Reading mutations in a nanobody against GlpE

The target is the thiosulfate sulfurtransferase GlpE from Peptostreptococcaceae: MLIMNVNILNSRKISEMVKNNEFKLIIDLREEELYLVGHLPEAVNIPTGEINDNLEHIRSITNEGILLYCANGNQSVTVGKVLLLDGFNNIYSLANGIKNYKYELYK

The starting nanobody, numbered sequentially rather than by an antibody scheme, is: QLQLVESGGGLVQAGGSLRLSCTASGSSRIQGWFRQGPGKEREFVASINVYSGRTYYVDSVKGRFTISRDNAKNTLYLQMNSLKSEDTAVYYCAATDSSNIFKMDHWGKGTRVTVSS

In silico complex, binder last:
């Protein structure tokens, strides 16, 4: 049996990994208006409802090393599992979402 | 009506360099480069936020390609160094006011880059 888990990490660990450029892609799953108010460094915005239409675009950048986040952490885990089932690997989620992110946000 | 015109493509040997340019007739929030290799889907290469200067790169070109702008000339550049045969493609300039860097609203006609071994 292949074990395929989303790596759920806290704000401190995620911020360290962002600073060290450890993610190949960071996806903000929220609606655009929330993204424009503040988002993690280097994040691109693909709302949850648009993920399926963008799977091959995402794959063209990377099939691994992807951080997903949303407002509270629930949708990012669900989307992460979809990516794992679609052949992606090393998927991460920000525990408790960006609402609990205690580090610098970009605009 | 935003218009995008690419230039700078050509034939170059592996390991070489090439600089692509794209002149825009107006402004947009995000500008970028996409490429389409023979028999392949068009893929993201790099983007820049026109206002903040923030850049994004596909992993395969990071460290080799640099996206930049000359704001006075309203011109987007892609400096391509250490070129490889897999970089052979038609390169498209693109722009959008969306926050989704993959959802471009405007496209140039493309400029061809051929990397020979």
């Amino acid at each position: 049996m292949l074990i395929m888990n989303v790596n759920i990490l806290n704000s401190r660990k995620i911020s360290e990994m962002v600073k060290n450029n450890e993610f190949k892609l960071i996806i903000d799953l929220r609606e655009e208006e929330l993204y424009l108010v503040g988002h993690l460094p280097e994040a691109v915005n693909i709302p949850t409802g648009e993920i399926n239409d963008n799977l091959e675009h995402i794959r063209s950048i990377t099939n691994e090393g992807i951080l997903l986040y949303c407002a509270n952490g629930n949708q990012s885990v669900t989307v992460g599992k979809v990516l794992l089932l679609d052949g992606f690997n090393n998927i991460y989620s920000l525990a408790n979402g960006i609402k609990n992110y205690k580090y610098e946000l970009y605009k | 009506q935003l218009q995008l015109v690419e230039s700078g493509g050509g034939l170059v040997q592996a390991g070489g360099s090439l600089r692509l340019s794209c002149t825009a007739s107006g402004s947009s929030r995000i500008q970028g480069w996409f490429r389409q290799g023979p028999g392949k889907e068009r893929e993201f290469v790099a983007s820049i936020n026109v206002y903040s200067g923030r850049t994004y790169y596909v992993d395969s070109v990071k460290g080799r390609f640099t996206i930049s702008r000359d704001n006075a000339k309203n011109t987007l550049y892609l400096q391509m160094n250490s070129l490889k045969s897999e970089d052979t493609a038609v390169y498209y300039c693109a722009a959008t006011d969306s926050s989704n860097i993959f959802k471009m609203d405007h496209w140039g006609k493309g400029t061809r880059v051929t990397v020979s071994s």

Every structure and outcome here comes from computation, not laboratory measurement.

Problem: Is T55N in the binder's CDR2 loop, with S99Q and N100D in CDR3, an upgrade?

Solution: No, it is predicted to be a large downgrade, with no reliable binding pose. In the starting design, binder S99 hydrogen-bonds to target E32 and N45 and rests against target Y35. Glutamine may be too long there, and D100 brings negative charge near target E50, but neither is tested alone. The starting design remains the incumbent, the best so far.

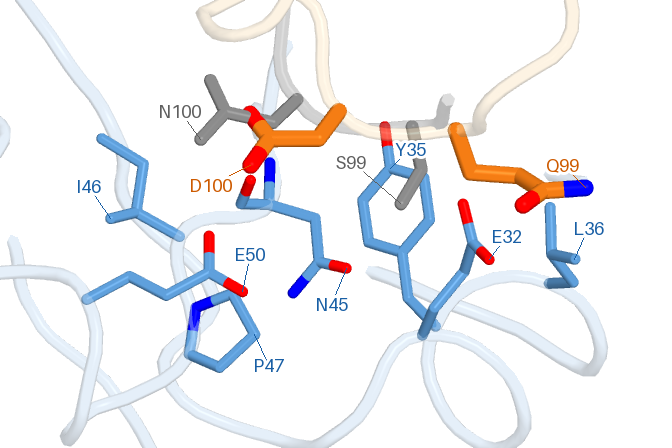
S99Q and N100D are overlaid on the earlier pose near target E32, Y35, N45 and E50, with old side chains gray, new ones orange and target residues blue. Dashes in these pictures mark polar contacts in a single prediction; only those that persist from model to model count as bonds in the text.

Problem: Does N100R alone do anything to binding at all?

Solution: Yes, it strengthens predicted binding. The asparagine only grazes the target, whereas arginine forms salt bridges with target E32 and E50 and lies against N45 and P47. A long, positive side chain appears to suit this acidic patch. Binder F102 also gains contact with target N54, and N100R is carried forward.

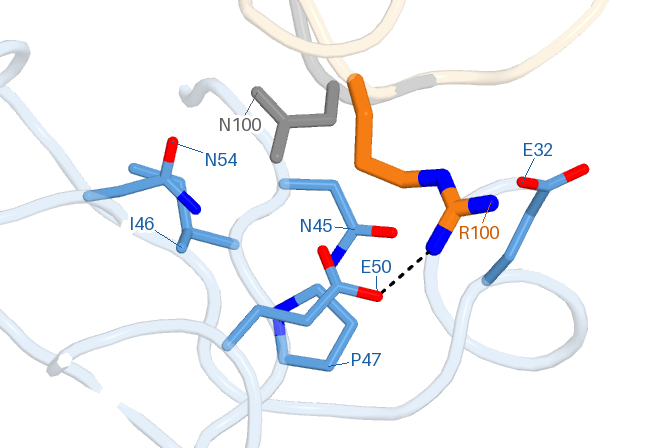
N100R is shown with target E32, N45, P47 and E50.

Problem: True or false: Y51K in CDR2 with I101F in CDR3 strengthens binding to the target.

Solution: True, modelled binding improves. Binder K51 hydrogen-bonds to the backbone of target K107, where tyrosine had no steady partner. Binder F101 settles against target V44 and I61, which isoleucine only brushed, and forms a backbone hydrogen bond with target N45. The ring plausibly fills this hydrophobic patch better, though either mutation could supply the gain. Binder S99 picks up target L36, while binder R100 loses its salt bridge to E32. Both mutations are kept.

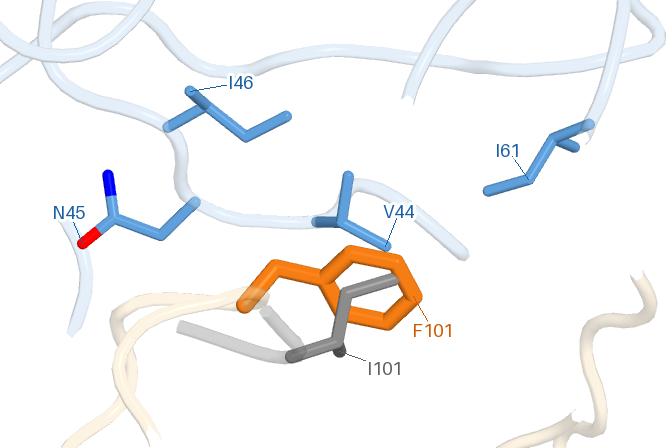
I101F is shown with target V44, N45, I46 and I61.

Problem: Is S98Y, in CDR3, an upgrade?

Solution: No, the prediction is a steep downgrade, and the binder cannot be placed with confidence. The serine lightly touches target E32, so a bulky ring may crowd that edge or reshape the loop. The incumbent stays.

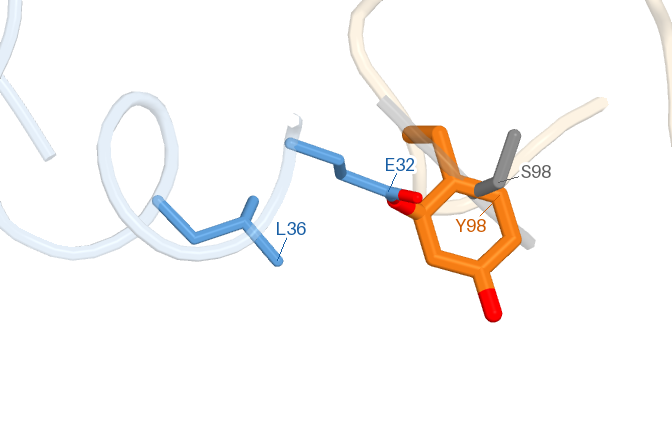
S98Y is shown beside target E32 and L36.

Problem: Does combining S52N in CDR2 with S99A, K103G and M104Y in CDR3 do anything to binding?

Solution: Yes, it strengthens computed binding. Binder A99 keeps the backbone hydrogen bond to target E32 and nestles against E32, Y35 and L36, giving up serine's bond to target N45. The hydroxyl therefore seems dispensable. Binder G103 drops lysine's contact with target E50, and positions 52 and 104 have no steady contact before or after. Binder R100 regains its salt bridge to target E32, F101 adds target I46, and F102 loses target I61. Credit cannot be divided, and all four mutations join the incumbent.

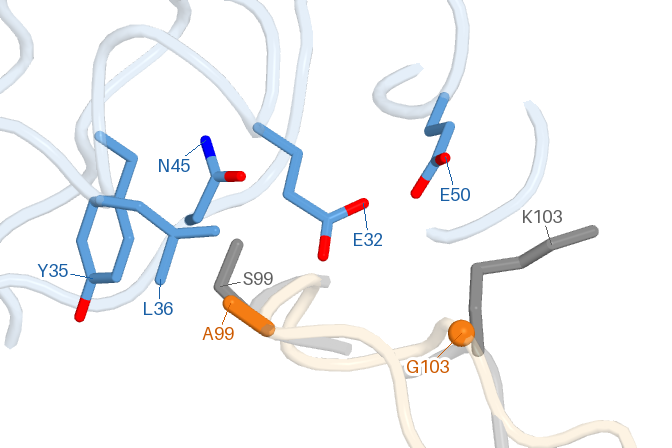
S99A and K103G are shown with target E32, Y35, L36, N45 and E50.

Problem: True or false: I30W in CDR1, with D97S, R100Y and F101I in CDR3, strengthens binding.

Solution: False; predicted binding gets much weaker. Binder Y100 hydrogen-bonds to target N54 but cannot replace arginine's salt bridges, and binder I101 no longer reaches target I61. These losses may outweigh the new contacts of binder W30 with target V44 and binder F102 with target I61. The variant is dropped.

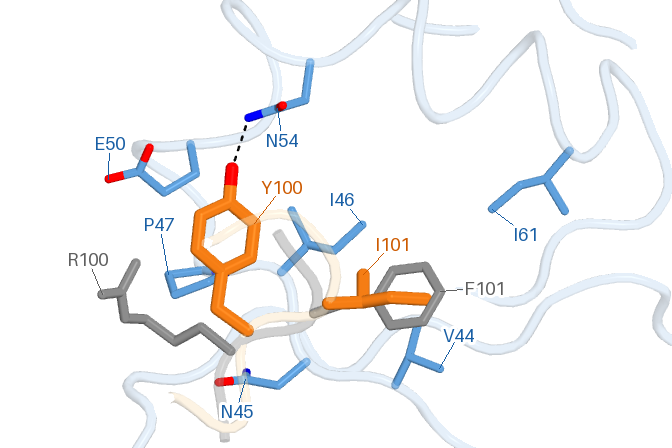
R100Y and F101I are shown with target V44, I46, E50, N54 and I61.

Problem: Is R29I in CDR1, with S98D, R100Y and F101M in CDR3, an upgrade?

Solution: No, it is a large computed downgrade, with no dependable pose. Losing binder R100 while adding an acid near target E32 could spoil the charge match, although four simultaneous changes leave the cause open. The incumbent holds.

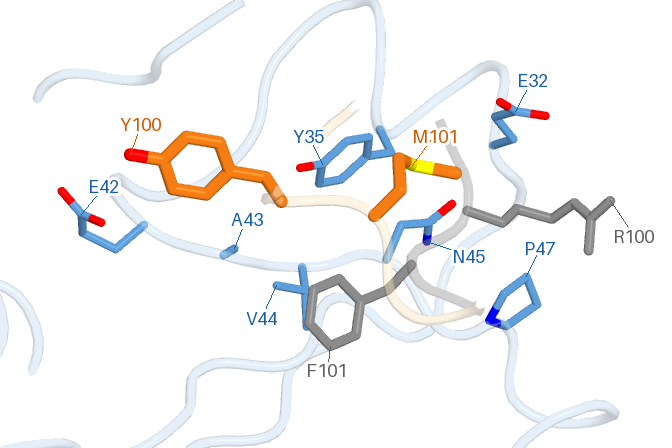
F101M and R100Y are shown with target E32, Y35, V44, N45 and P47.

Problem: Does R29Y, in CDR1, do anything to binding at all?

Solution: Yes, it greatly weakens predicted binding and leaves the pose uncertain. Binder R29 only skims target L36, so the contacts do not explain a loss this large. The mutation is discarded.

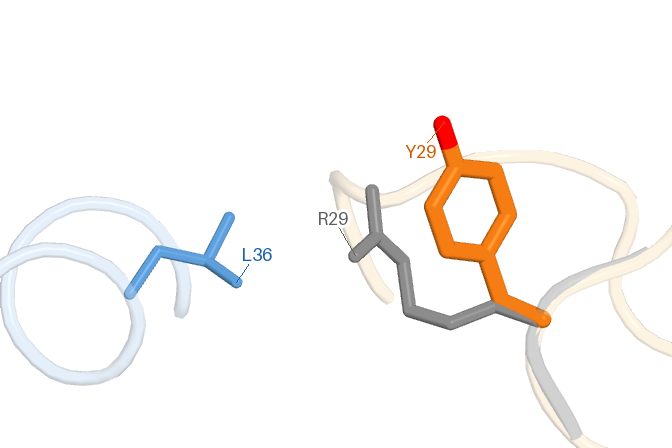
R29Y is overlaid on the earlier pose beside target L36.

Problem: True or false: Y56I at the end of CDR2, with A99L and F102W in CDR3, strengthens binding.

Solution: False; binding is expected to be far weaker, and no trustworthy pose emerges. In the incumbent, which stays, Y56 leans on target V44, A99 fits against target E32, Y35 and L36, and F102 meets target I46, N54 and H57. Enlarging the latter two side chains may overfill their sites, but losing the tyrosine could also matter.

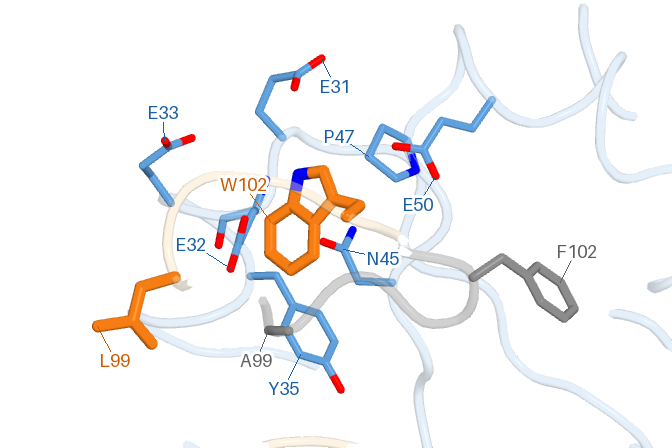
F102W and A99L are overlaid on the earlier pose near target E32, Y35, N45 and P47.

Problem: Is R29Y with the CDR3 mutations A99G, F101I and G103S an upgrade?

Solution: No, it is modelled as a severe downgrade without a settled pose. G99 and I101 remove nonpolar surface from the binder's contact loop, but R29Y already does badly alone, so their share is unknown. None is kept.

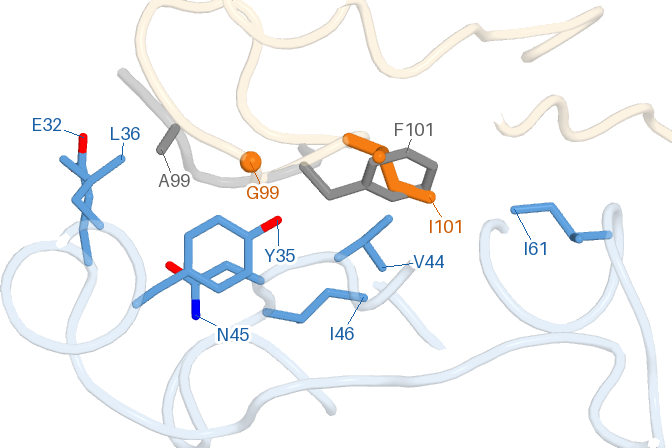
A99G and F101I are shown with target Y35, L36, V44, I46 and I61.

Problem: Does R54K, in CDR2, do anything to binding at all?

Solution: Not really, it is predicted to be neutral. Lysine keeps the salt bridge to target E42 while losing arginine's additional packing there, which suggests that charge is what counts. The incumbent retains R54.

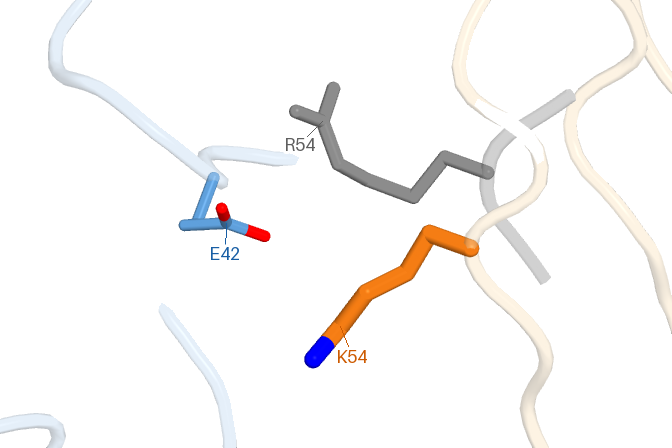
R54K is shown with target E42.

Problem: True or false: R100H, F101V and F102R, together in CDR3, strengthen binding.

Solution: False; computed binding falls sharply, with no reliable placement. Mostly uncharged histidine is probably a poor partner for target E32 and E50. Valine offers less surface to target V44, I46 and I61, and binder R102 puts a charge where a ring met target I46 and H57. Any of these could contribute, and the incumbent stands.

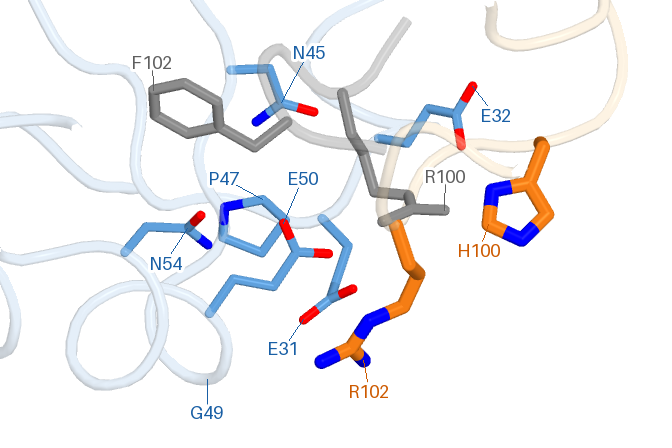
F102R and R100H are overlaid on the earlier pose near target E32, P47, E50 and N54.

Problem: Is Q31M, at the end of CDR1, an upgrade?

Solution: No, it is a large predicted downgrade, and the pose becomes unclear. Binder Q31 has no steady target contact, so the interface offers no direct explanation. The variant is set aside.

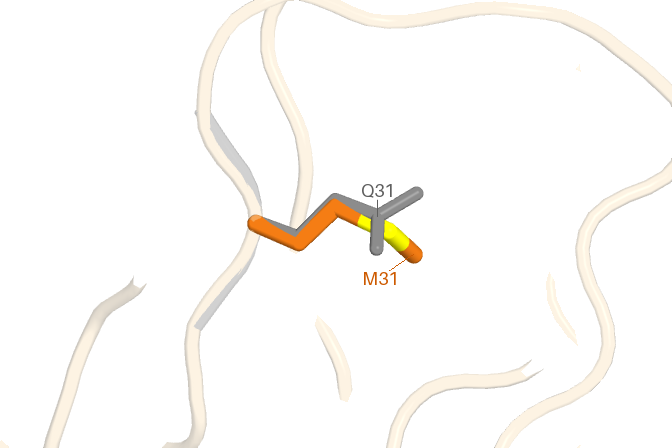
Q31M is overlaid on the earlier pose, with no target residue close enough to draw.

Problem: Do S28A, R29Y and Q31M in CDR1, with T96I at the base of CDR3, do anything to binding?

Solution: Yes, they weaken modelled binding greatly, leaving no convincing pose. Of the original residues only binder R29 even grazes the target, at L36. R29Y and Q31M each fare badly alone, and this combination does not rescue them. The incumbent is unchanged.

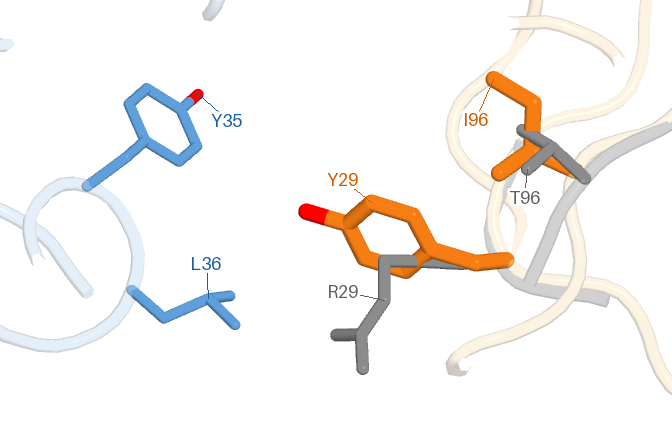
R29Y and T96I are overlaid on the earlier pose near target Y35 and L36.

Problem: True or false: R29F alone strengthens binding.

Solution: False; predicted binding gets far weaker, with no secure pose. The result resembles R29Y, so tyrosine's hydroxyl is unlikely to be the whole cause there. Arginine's faint contact with target L36 again explains little, and the incumbent stays.

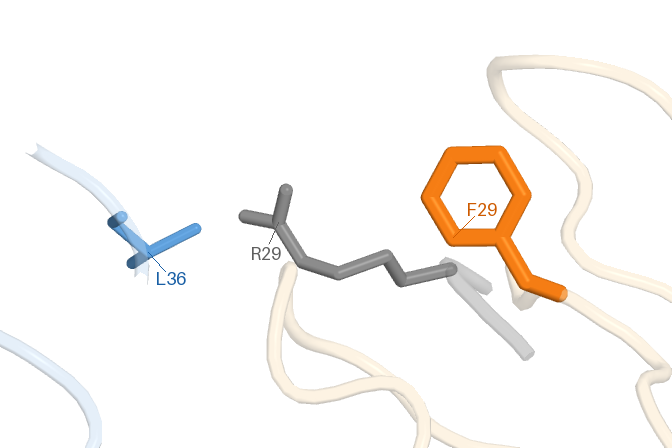
R29F is overlaid on the earlier pose beside target L36.

Problem: Is R100T, in CDR3, an upgrade?

Solution: No, it computes as a major downgrade, and the binder loses its defined placement. Short, neutral threonine cannot form salt bridges with target E32 and E50. This single mutation supports the inference that the position needs reach, positive charge or both. R100 is retained.

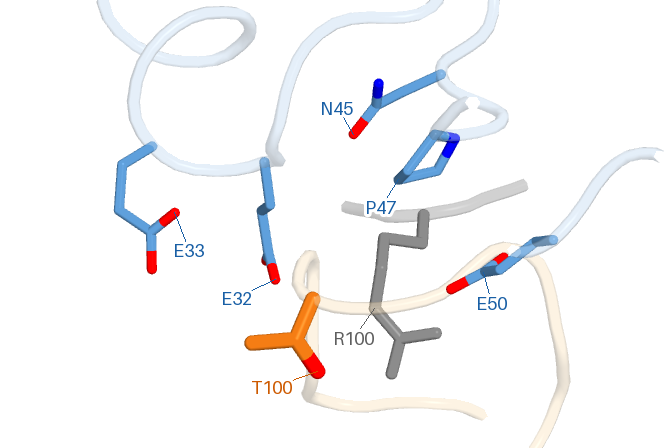
R100T is overlaid on the earlier pose near target E32, P47 and E50.

Problem: Do R29F, I30Y and Q31M, together in CDR1, do anything to binding?

Solution: Yes, they strengthen predicted binding. Binder F29 now rests against target L36, Y30 brushes target Y35 and V44, and M31 makes no steady contact. Binder R100 loses its salt bridge to target E32 but keeps the one to E50. R29F and Q31M each do badly alone, so the effects depend on their neighbors, perhaps through the loop's shape. I30Y is never tested alone and cannot take sole credit. All three are kept.

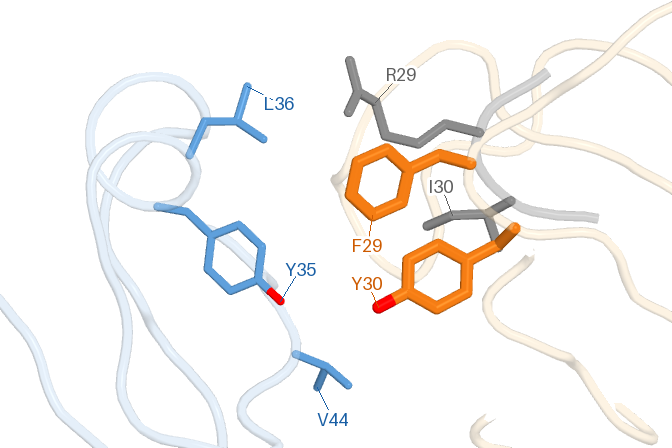
R29F and I30Y are shown with target Y35, L36 and V44.

This last variant is the best overall, with a confidently modelled interface and a large predicted gain over the start: QLQLVESGGGLVQAGGSLRLSCTASGSSFYMGWFRQGPGKEREFVASINVKNGRTYYVDSVKGRFTISRDNAKNTLYLQMNSLKSEDTAVYYCAATDSARFFGYDHWGKGTRVTVSS

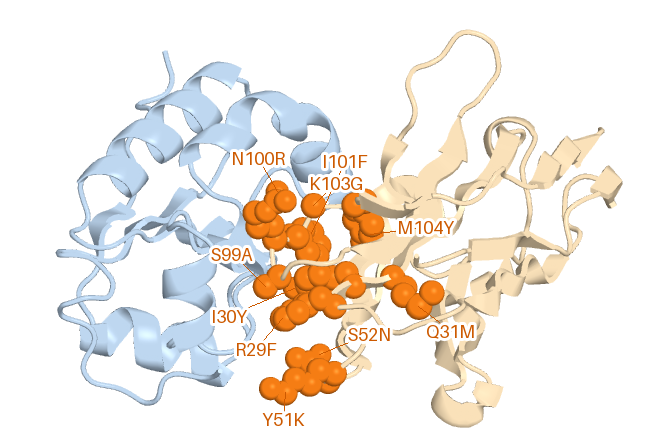
The final complex is shown with the target pale blue, the binder pale orange and side chains that differ from the start as orange spheres.

The predictions favor an interface centered on binder positions 99 to 102. They favor a small residue such as alanine at 99 against target E32, Y35 and L36, and arginine at 100 near target E32 and E50. Phenylalanine suits 101, over target V44, I46 and I61 with a backbone bond to N45, and also 102, against target I46, N54 and H57.

Around that core, the favored design has a positive residue at 54 for target E42, and aromatic rings at 44 for target H57 and I61 and at 56 for target L25 and V44. Binder V58 and D59 meet target S60. Binder F29 against target L36 is favored only alongside Y30 and M31 among the variants tried.

The predictions argue against replacing binder R100, putting tyrosine at 98, or making the tested changes at 29 or 31 singly. Less firmly, because the evidence comes from combined mutations, they also discourage bulk at 99 and replacing either phenylalanine at 101 or 102.